The target is a bacterial HEPN domain-containing protein, and the binder is an antibody Fv with a heavy and a light chain.

Target sequence: MAGSIKALSKYRFERCFEELENSKILLDSGKFKLSLNRSYYSIFHAMRAVNVLDDFDSSKHSGVIAHFNQFHVKEGHFPKEASKIIRTASEMREHADYEDFFVASRQEAEEQFLKAEKFHNLVQDYLETMNIL

Starting antibody: VH: DVQLQESGPSLVKPSQTLSLTCSVTGDSVTGQRWSWIRKFPGNRLEYMGFVDKDGETFYNPSLKSRISITRDTSKNQYYLDLNSVTTEDTATYYCANGKLEYWGQGTLVTVSA VL: DIVLTQSPATLSVTPGNSVSLSCRASQSLLNQIHWYQQKSHESPRLLIKYATERMSGIPSRFSGSGSGTDFTLSINSVETEDFGMYFCQQNRKINKTFGGGTKLEIK

Predicted starting complex, target first:
């Protein structure tokens, strides 16, 4: 594993942890829409931390998600639940970004935070197995 | 099922090197990360370090100049060497996997003149 | 290094009663804490991973809670086989650290 790829994977995974901390702060402050956004970006950074091990990146969210699903979830590196977590988080982000009157509930924000935490733990275990962490 | 077994001397003199062996069954020594942990009198646990699948190591900074963790793939074993021991290194030593889910039974090593 | 502070150091309980063991971290861990039990003359046994996830084979009377810096292991209706040492361990950093332990003993 090239040292620069390992370092970039670690950096992106640290971004995942930071976004989860931010999501929790926002959730506790009643900023549910912002918490949903941070939960999604934590998942996004974790996917990029894994994808870089294949020397892959994309300027589009859909490209990042497609690569992760095709080459990691389909290959059994992650349970199929990981794909469900990604899909739900992506849909919630799109609703929040594009619906003028979208109102996030505490329950929705809390559920997405907990799923993002689970995703973080799955990726951490995988990156430890890959000797990145 | 993964099983781990520590072996080595129970008594080591000050200034000598403490050398322990962990025999691994149920998995390859190159199959995952393998750790050493010790428990002092008074029940304080200290993580000592690991050797990973690629043979790279991590060492607790408090031990960094004294510790070496190595492995032998042909024997499916990994090893702890702790140099220049003092009585403060008296502890029960455990081998464990990287996730600290499977532990050996532990071996008490006393450092005494 | 992340410091984990466990309290109380010793907890005396009559079997059948319930207890809570505390672990406090020097910095935020989110849910990156594990709980271990160590009985006399035994190796540590992983009870709960990621603050709340009970390992297979662990009785349901054991539960974990908390997030961030404050974590709790609860044992409902303590049984005689539960006496021993309990340790928390942080999983956030590569240099794993353990709490000082809580000794659970018969009252």
């Amino acid at each position: 594993m090239a040292g620069s790829i390992k370092a970039l994977s670690k950096y992106r995974f640290e971004r995942c942890f930071e976004e989860l901390e931010n999501s929790k702060i926002l959730l506790d402050s009643g900023k549910f829409k912002l918490s949903l956004n941070r939960s999604y970006y934590s998942i996004f950074h974790a996917m990029r931390a894994v994808n870089v091990l294949d020397d892959f990146d994309s300027s589009k969210h859909s490209g990042v998600i497609a690569h992760f699903n095709q080459f990691h979830v389909k290959e059994g590196h992650f349970p199929k639940e990981a794909s469900k977590i990604i899909r739900t988080a992506s849909e919630m982000r799109e609703h929040a970004d594009y619906e003028d009157f979208f109102v996030a509930s505490r329950q929705e924000a809390e559920e997405q935070f907990l799923k993002a935490e689970k995703f973080h733990n799955l990726v951490q275990d995988y990156l430890e197995t890959m000797n990145i962490l | 099922d993964v099983q781990l077994q520590e072996s080595g001397p129970s008594l080591v003199k000050p200034s000598q090197t403490l050398s322990l062996t962990c025999s691994v069954t149920g998995d390859s020594v190159t199959g995952q990360r393998w750790s050493w942990i010790r428990k002092f009198p008074g029940n304080r646990l200290e993580y000592m370090g690991f050797v990973d699948k690629d043979g790279e190591t991590f060492y607790n900074p408090s031990l960094k100049s004294r510790i070496s963790i190595t492995r032998d793939t042909s024997k499916n074993q990994y090893y702890l060497d702790l140099n220049s021991v003092t009585t403060e290194d008296t502890a029960t030593y455990y081998c464990a996997n990287g996730k600290l889910e499977y532990w050996g039974q532990g071996t008490l090593v006393t450092v005494s003149a | 290094d992340i410091v984990l502070t466990q309290s109380p150091a010793t907890l005396s309980v009559t079997p059948g009663n319930s207890v809570s063991l505390s672990c406090r971290a020097s910095q935020s861990l989110l849910n990156q804490i594990h709980w271990y039990q160590q009985k006399s003359h035994e190796s540590p046994r992983l009870l709960i991973k990621y603050a709340t996830e009970r390992m297979s084979g662990i009785p349901s009377r054991f539960s974990g809670s908390g997030s961030g810096t404050d974590f709790t292991l609860s044992i409902n209706s303590v049984e005689t086989e539960d006496f021993g040492m309990y340790f928390c361990q942080q999983n956030r950093k590569i240099n794993k650290t353990f709490g000082g332990g809580t000794k659970l003993e018969i009252k």

The site is mostly helical. It combines an early stretch of the target, including K6, E14, F17, L20 and E21, with a late stretch running from E117 to the tail residues N131 and L133.

Every structure and outcome here is computed, and none is measured. Antibody residues are always marked heavy or light and are numbered sequentially along each chain; unmarked residues belong to the target. Each trial makes one replacement in the parent sequence, the best design up to that point.

Q: Is the predicted effect of heavy D52L on affinity positive, negative or null?

A: Negative, by a wide margin. The original aspartate, in CDR-H2, rests against N131. With leucine there, the complex has no reliable structure, so contacts cannot tell us why.

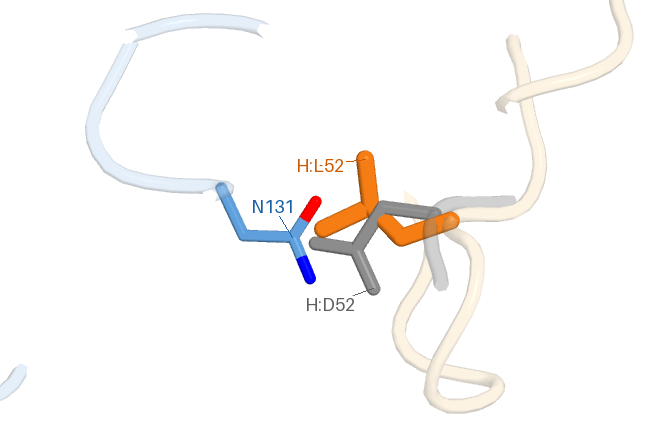
Heavy D52L beside target N131, with the old side chain in gray, the new one in orange and target residues in blue. Only one of the repeated predictions is pictured each time, with dashes for its possible hydrogen bonds; the text follows the consensus of the predictions, so the two can differ.

Q: Would you tag heavy D52I as better, worse or a tie?

A: A predicted tie. Isoleucine still leans on N131, although heavy K53 loses its contacts with T129 and N131, and heavy D54 loses its hydrogen bond to N131. The aspartate's charge seems dispensable, and since isoleucine and leucine are the same size, shape may matter here. The parent sequence stays.

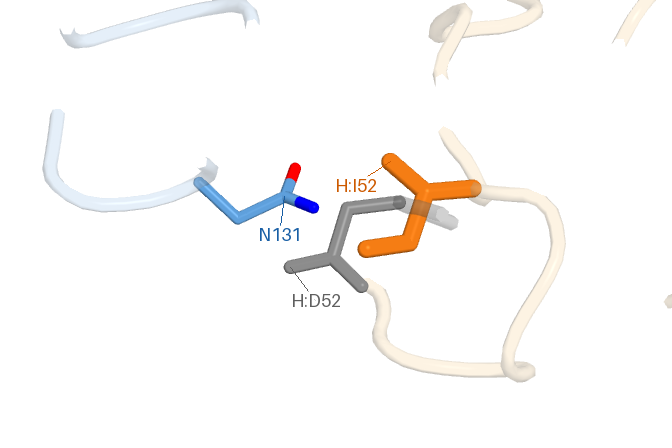
Heavy D52I next to target N131.

Q: True or false: heavy D52G would raise predicted affinity?

A: True. Glycine makes no lasting contact itself, but others rearrange. Heavy E56 trades its salt bridge with K6 for packing on N131, which heavy K53 stops touching. Farther off, heavy K99 gains a salt bridge with D125 and light S28 a hydrogen bond to E21. Removing the side chain may let the antibody settle more comfortably against the tail. Heavy D52G joins the parent sequence.

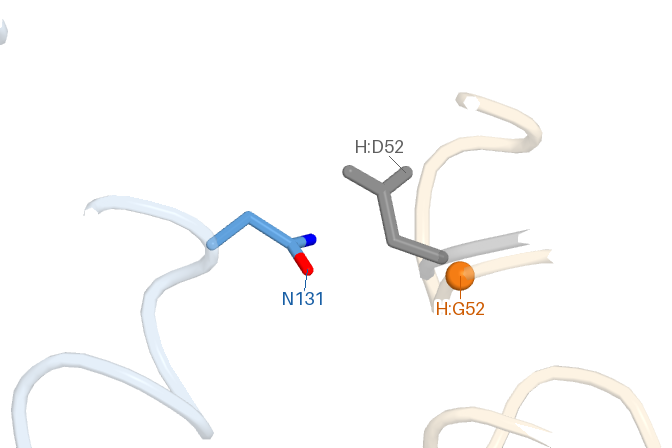
Heavy D52G with target N131.

Q: Does light L30Y have a positive, negative or null effect on modelled affinity?

A: Strongly negative. This CDR-L1 leucine nestles against F17, L20 and E21, a largely hydrophobic patch on a polar site. The tyrosine variant finds no dependable binding position, perhaps because its longer, rigid side chain does not fit.

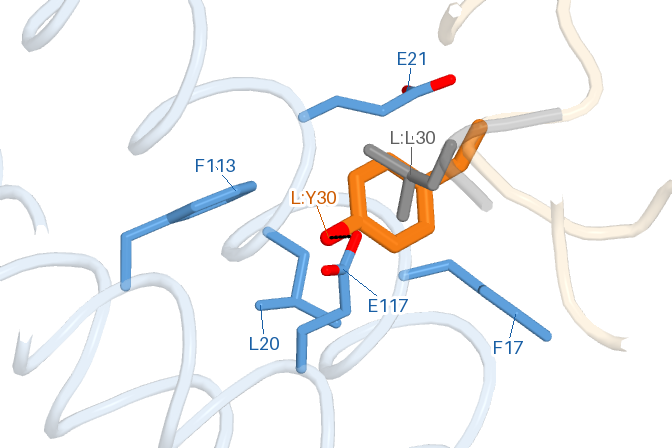
Light L30Y among target F17, L20, E21, F113 and E117.

Q: Better, worse or tie: how does heavy K99L fare?

A: Better, in the prediction. The CDR-H3 lysine forms a salt bridge with D125, whereas leucine packs against both D125 and E128. Heavy R33 gains a hydrogen bond to N131, heavy D54 a salt bridge with K6, and heavy K53 contact with M130. In exchange, heavy E56 leaves N131, and light S28 and light L30 leave E21. Even acidic side chains have carbon stems, and covering them may be worth more than an ion pair that competes with water. The replacement is kept.

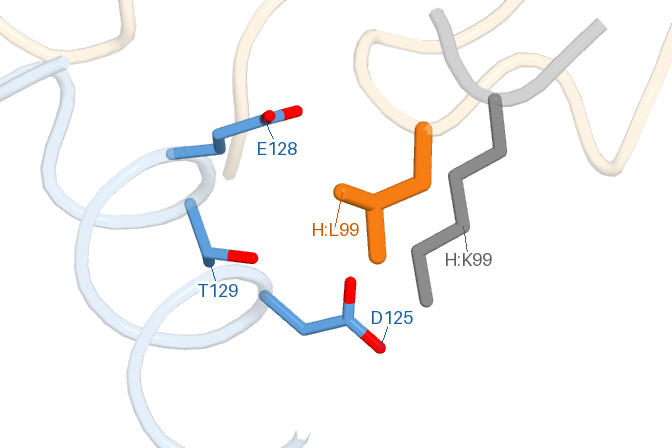
Heavy K99L near target D125, E128 and T129.

Q: True or false: light K96Y is expected to strengthen binding?

A: True. In CDR-L3, the lysine's salt bridge with E128 becomes a hydrogen bond from tyrosine. Heavy R33 adds a hydrogen bond to the E128 backbone, and light S28 and light L30 return to E21, while the heavy K53 contact with M130 and a light E53 hydrogen bond to N121 disappear. A stiffer side chain may help organize the area while still giving E128 a partner. Light K96Y is carried forward.

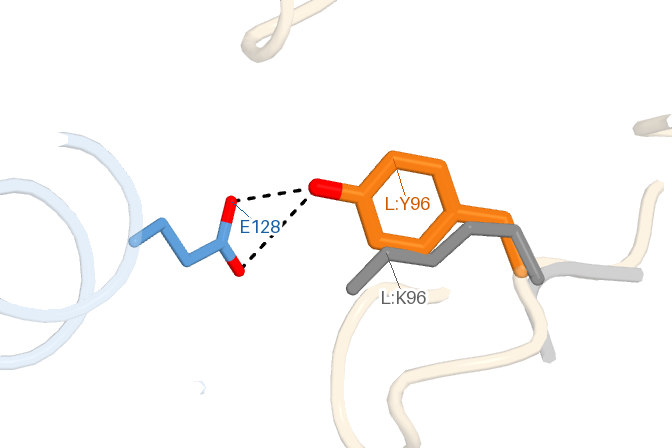
Light K96Y facing target E128.

Q: Is the computed effect of light N31L positive, negative or null?

A: Very negative. The CDR-L1 asparagine touches E117 and hydrogen bonds to N121. Leucine keeps only the first contact, and light Y50 also loses its bond to the N121 backbone. The amide probably helps hold a small polar network together.

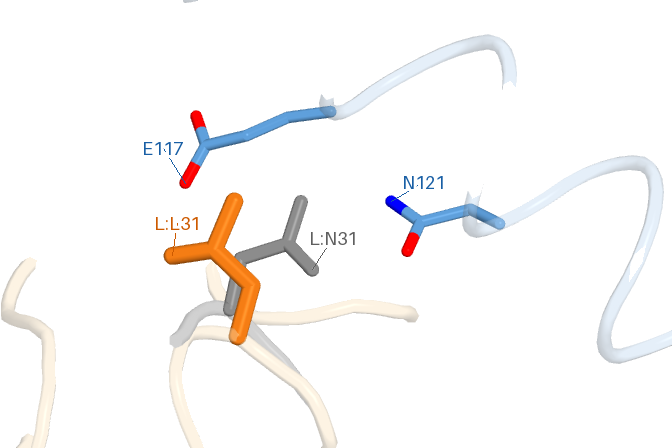
Light N31L with target E117 and N121.

Q: Which tag fits heavy R33G: better, worse or tie?

A: Predicted to be much worse. From CDR-H1, the arginine lies against E128 and hydrogen bonds to N131 and to the backbones of E128 and L133. Glycine offers none of that reach, and no trustworthy complex emerges, suggesting that this arginine anchors the tail.

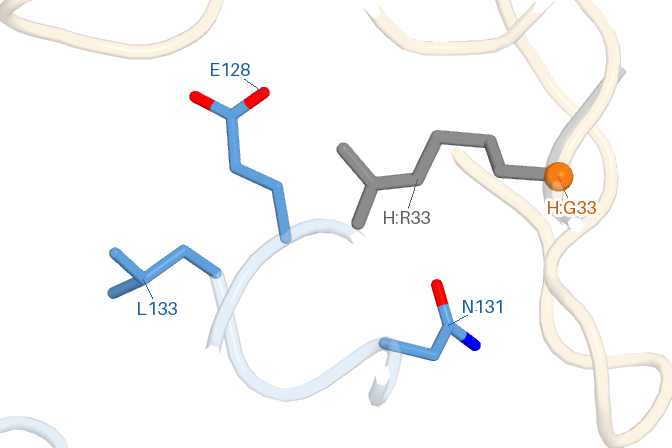
Heavy R33G, laid onto the parent sequence's pose, with target E128, N131 and L133.

Q: True or false: heavy G52Y would boost modelled affinity?

A: False; it drops sharply. Glycine only grazes N131, while tyrosine ends up against K115 as the antibody shifts. Heavy R33 loses its bond to L133, heavy D54 its bond to N131, and light L30 its contact with E21. There is probably too little room for a ring in the original arrangement.

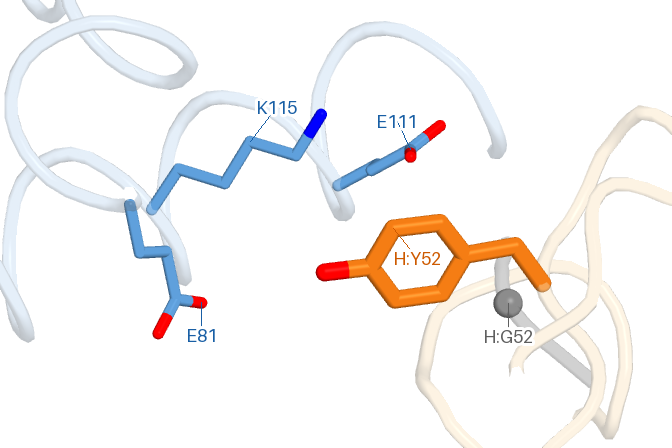
Heavy G52Y, with the earlier binder laid onto the variant's pose, near target E81, E111 and K115.

Q: Positive, negative or null: what does light Q32L do to predicted affinity?

A: Negative, and heavily so. This CDR-L1 glutamine packs against H120 and hydrogen bonds to Q124. The variant docks differently, putting leucine against H95 and F102. Leucine cannot replace the hydrogen bond, which likely helps locate the antibody on this helix.

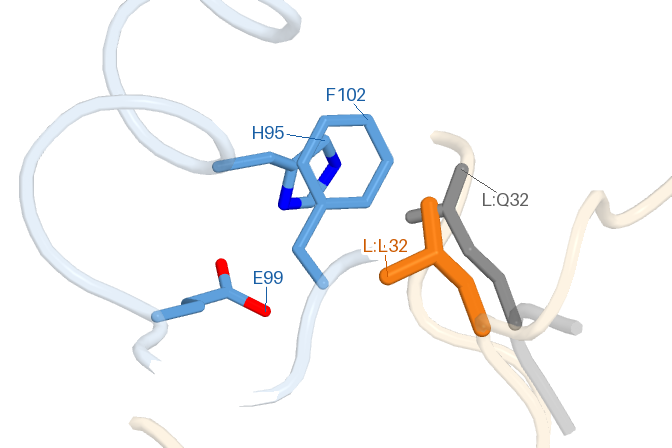
Light Q32L, with the earlier binder laid onto the variant's pose, near target H95, E99 and F102.

Q: Is light L29Q better, worse or a tie?

A: A computed tie. Both side chains merely brush F17 from CDR-L1, so this position seems to contribute little directly. Heavy R33 loses its bond to the E128 backbone at no evident cost. The parent sequence keeps its leucine.

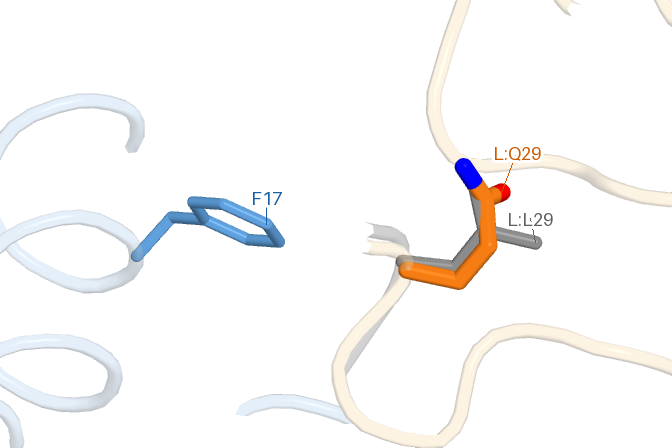
Light L29Q beside target F17.

Q: True or false: light N91Q would improve predicted binding?

A: False; it becomes far weaker. The CDR-L3 asparagine bonds to Q124 through its own backbone and also hydrogen bonds to E128. Glutamine keeps both, adds a bond to D125 and packs against E128. These contacts do not explain the decline, a reminder that a busier interface need not be a better one.

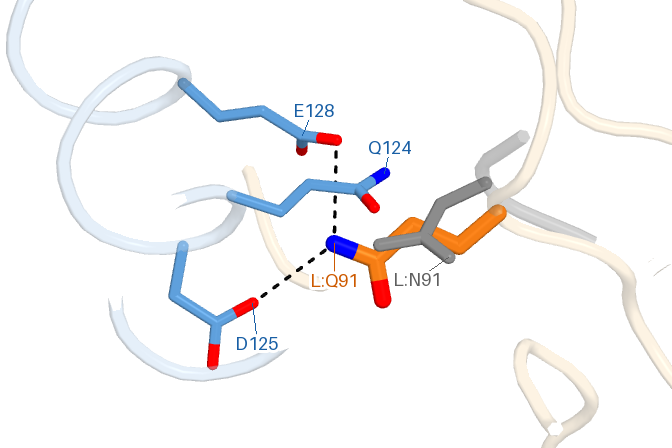
Light N91Q with target Q124, D125 and E128.

Q: Is the expected effect of light I94T on affinity positive, negative or null?

A: About null. Isoleucine in CDR-L3 packs against L133, which the smaller threonine hardly reaches, and light S28 loses its bond to E21. Both contacts appear to be peripheral. The parent sequence is unchanged.

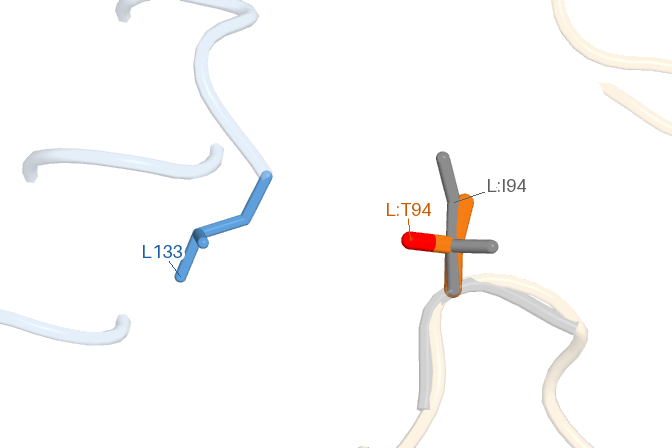
Light I94T next to target L133.

Q: How would you tag light N31F: better, worse or tie?

A: Far worse, as modelled. Phenylalanine keeps the E117 contact and reaches F113, but gives up the hydrogen bond to N121. Heavy L99 gains contact with T129, while heavy R33 loses its E128 backbone bond and light S28 its E21 bond. As with leucine here, hydrophobic packing apparently cannot stand in for the amide.

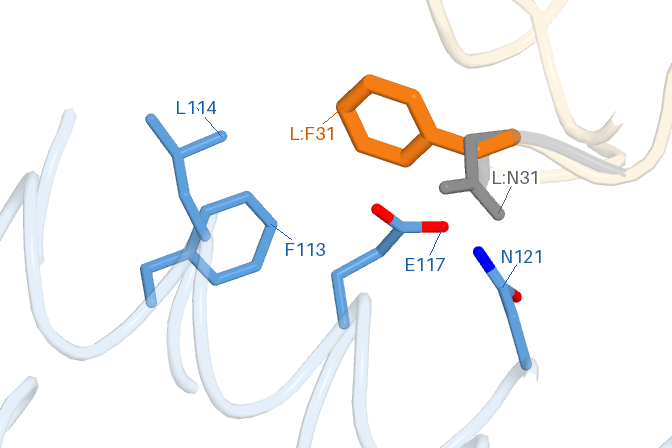
Light N31F among target F113, L114, E117 and N121.

Q: True or false: light R92A would increase computed affinity?

A: False; it falls steeply. This CDR-L3 arginine forms a salt bridge with E14 and lies against F17. Alanine holds on to neither, so the loss could reflect charge, packing or both.

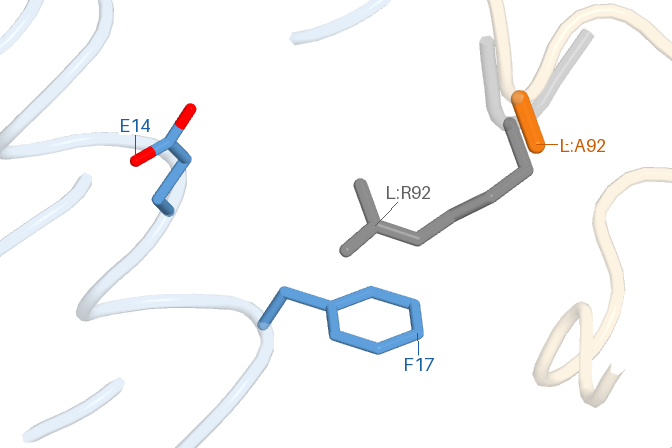
Light R92A with target E14 and F17.

Q: Does light Y50H have a positive, negative or null effect on predicted affinity?

A: Markedly negative. The CDR-L2 tyrosine packs against N121 and D125 and hydrogen bonds to both, to N121 through the backbone. Histidine retains only the N121 packing, while light E53 loses its salt bridge with K118 and light S28 its bond to E21. The smaller ring is probably too short to span the same partners.

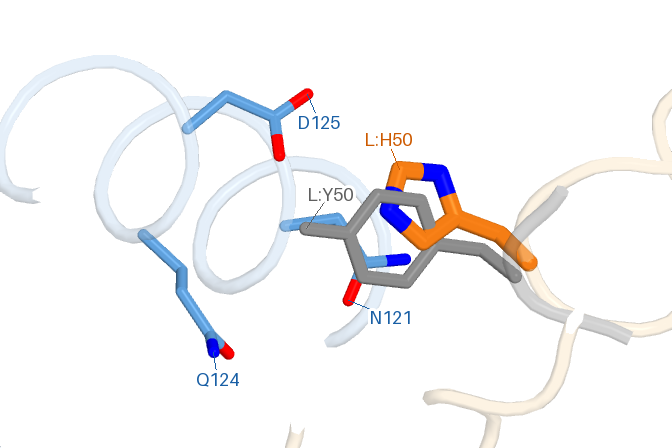
Light Y50H near target N121, Q124 and D125.

The best design overall is heavy D52G + heavy K99L + light K96Y. It is predicted to bind far better than the starting antibody, with a confidently modelled interface.

Final antibody: VH: DVQLQESGPSLVKPSQTLSLTCSVTGDSVTGQRWSWIRKFPGNRLEYMGFVGKDGETFYNPSLKSRISITRDTSKNQYYLDLNSVTTEDTATYYCANGLLEYWGQGTLVTVSA VL: DIVLTQSPATLSVTPGNSVSLSCRASQSLLNQIHWYQQKSHESPRLLIKYATERMSGIPSRFSGSGSGTDFTLSINSVETEDFGMYFCQQNRKINYTFGGGTKLEIK

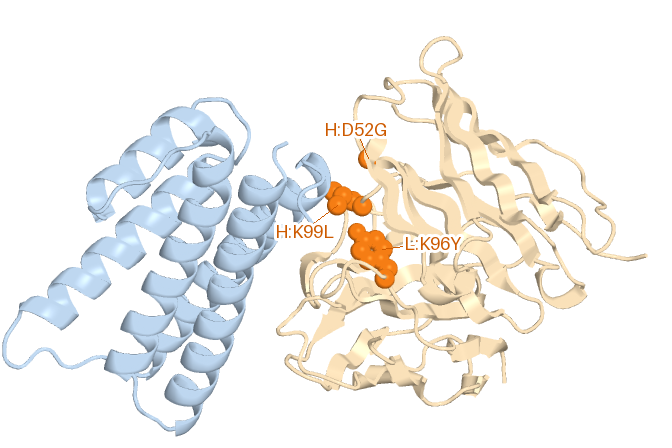
The whole final complex, with the target in pale blue, the binder in pale orange and side chains that differ from the start as orange spheres.

So what does this target want? Along its late helix, the predictions favor polar side chains of the right length: light N31 for N121, light Q32 for Q124, light Y50 across N121 and D125, and light N91 for E128. They favor an arginine at each flank, heavy R33 on the tail and light R92 on E14 and F17, plus light L30 on the hydrophobic patch. Near D125 and E128, leucine at heavy 99 and tyrosine at light 96 do better than lysine, and glycine does best of the residues tried at heavy 52. Light 29 and light 94 look more forgiving.

The predictions argue against making light 31 or light 32 hydrophobic, trimming either arginine or light Y50, lengthening light N91, and placing tyrosine at light 30 or either leucine or tyrosine at heavy 52.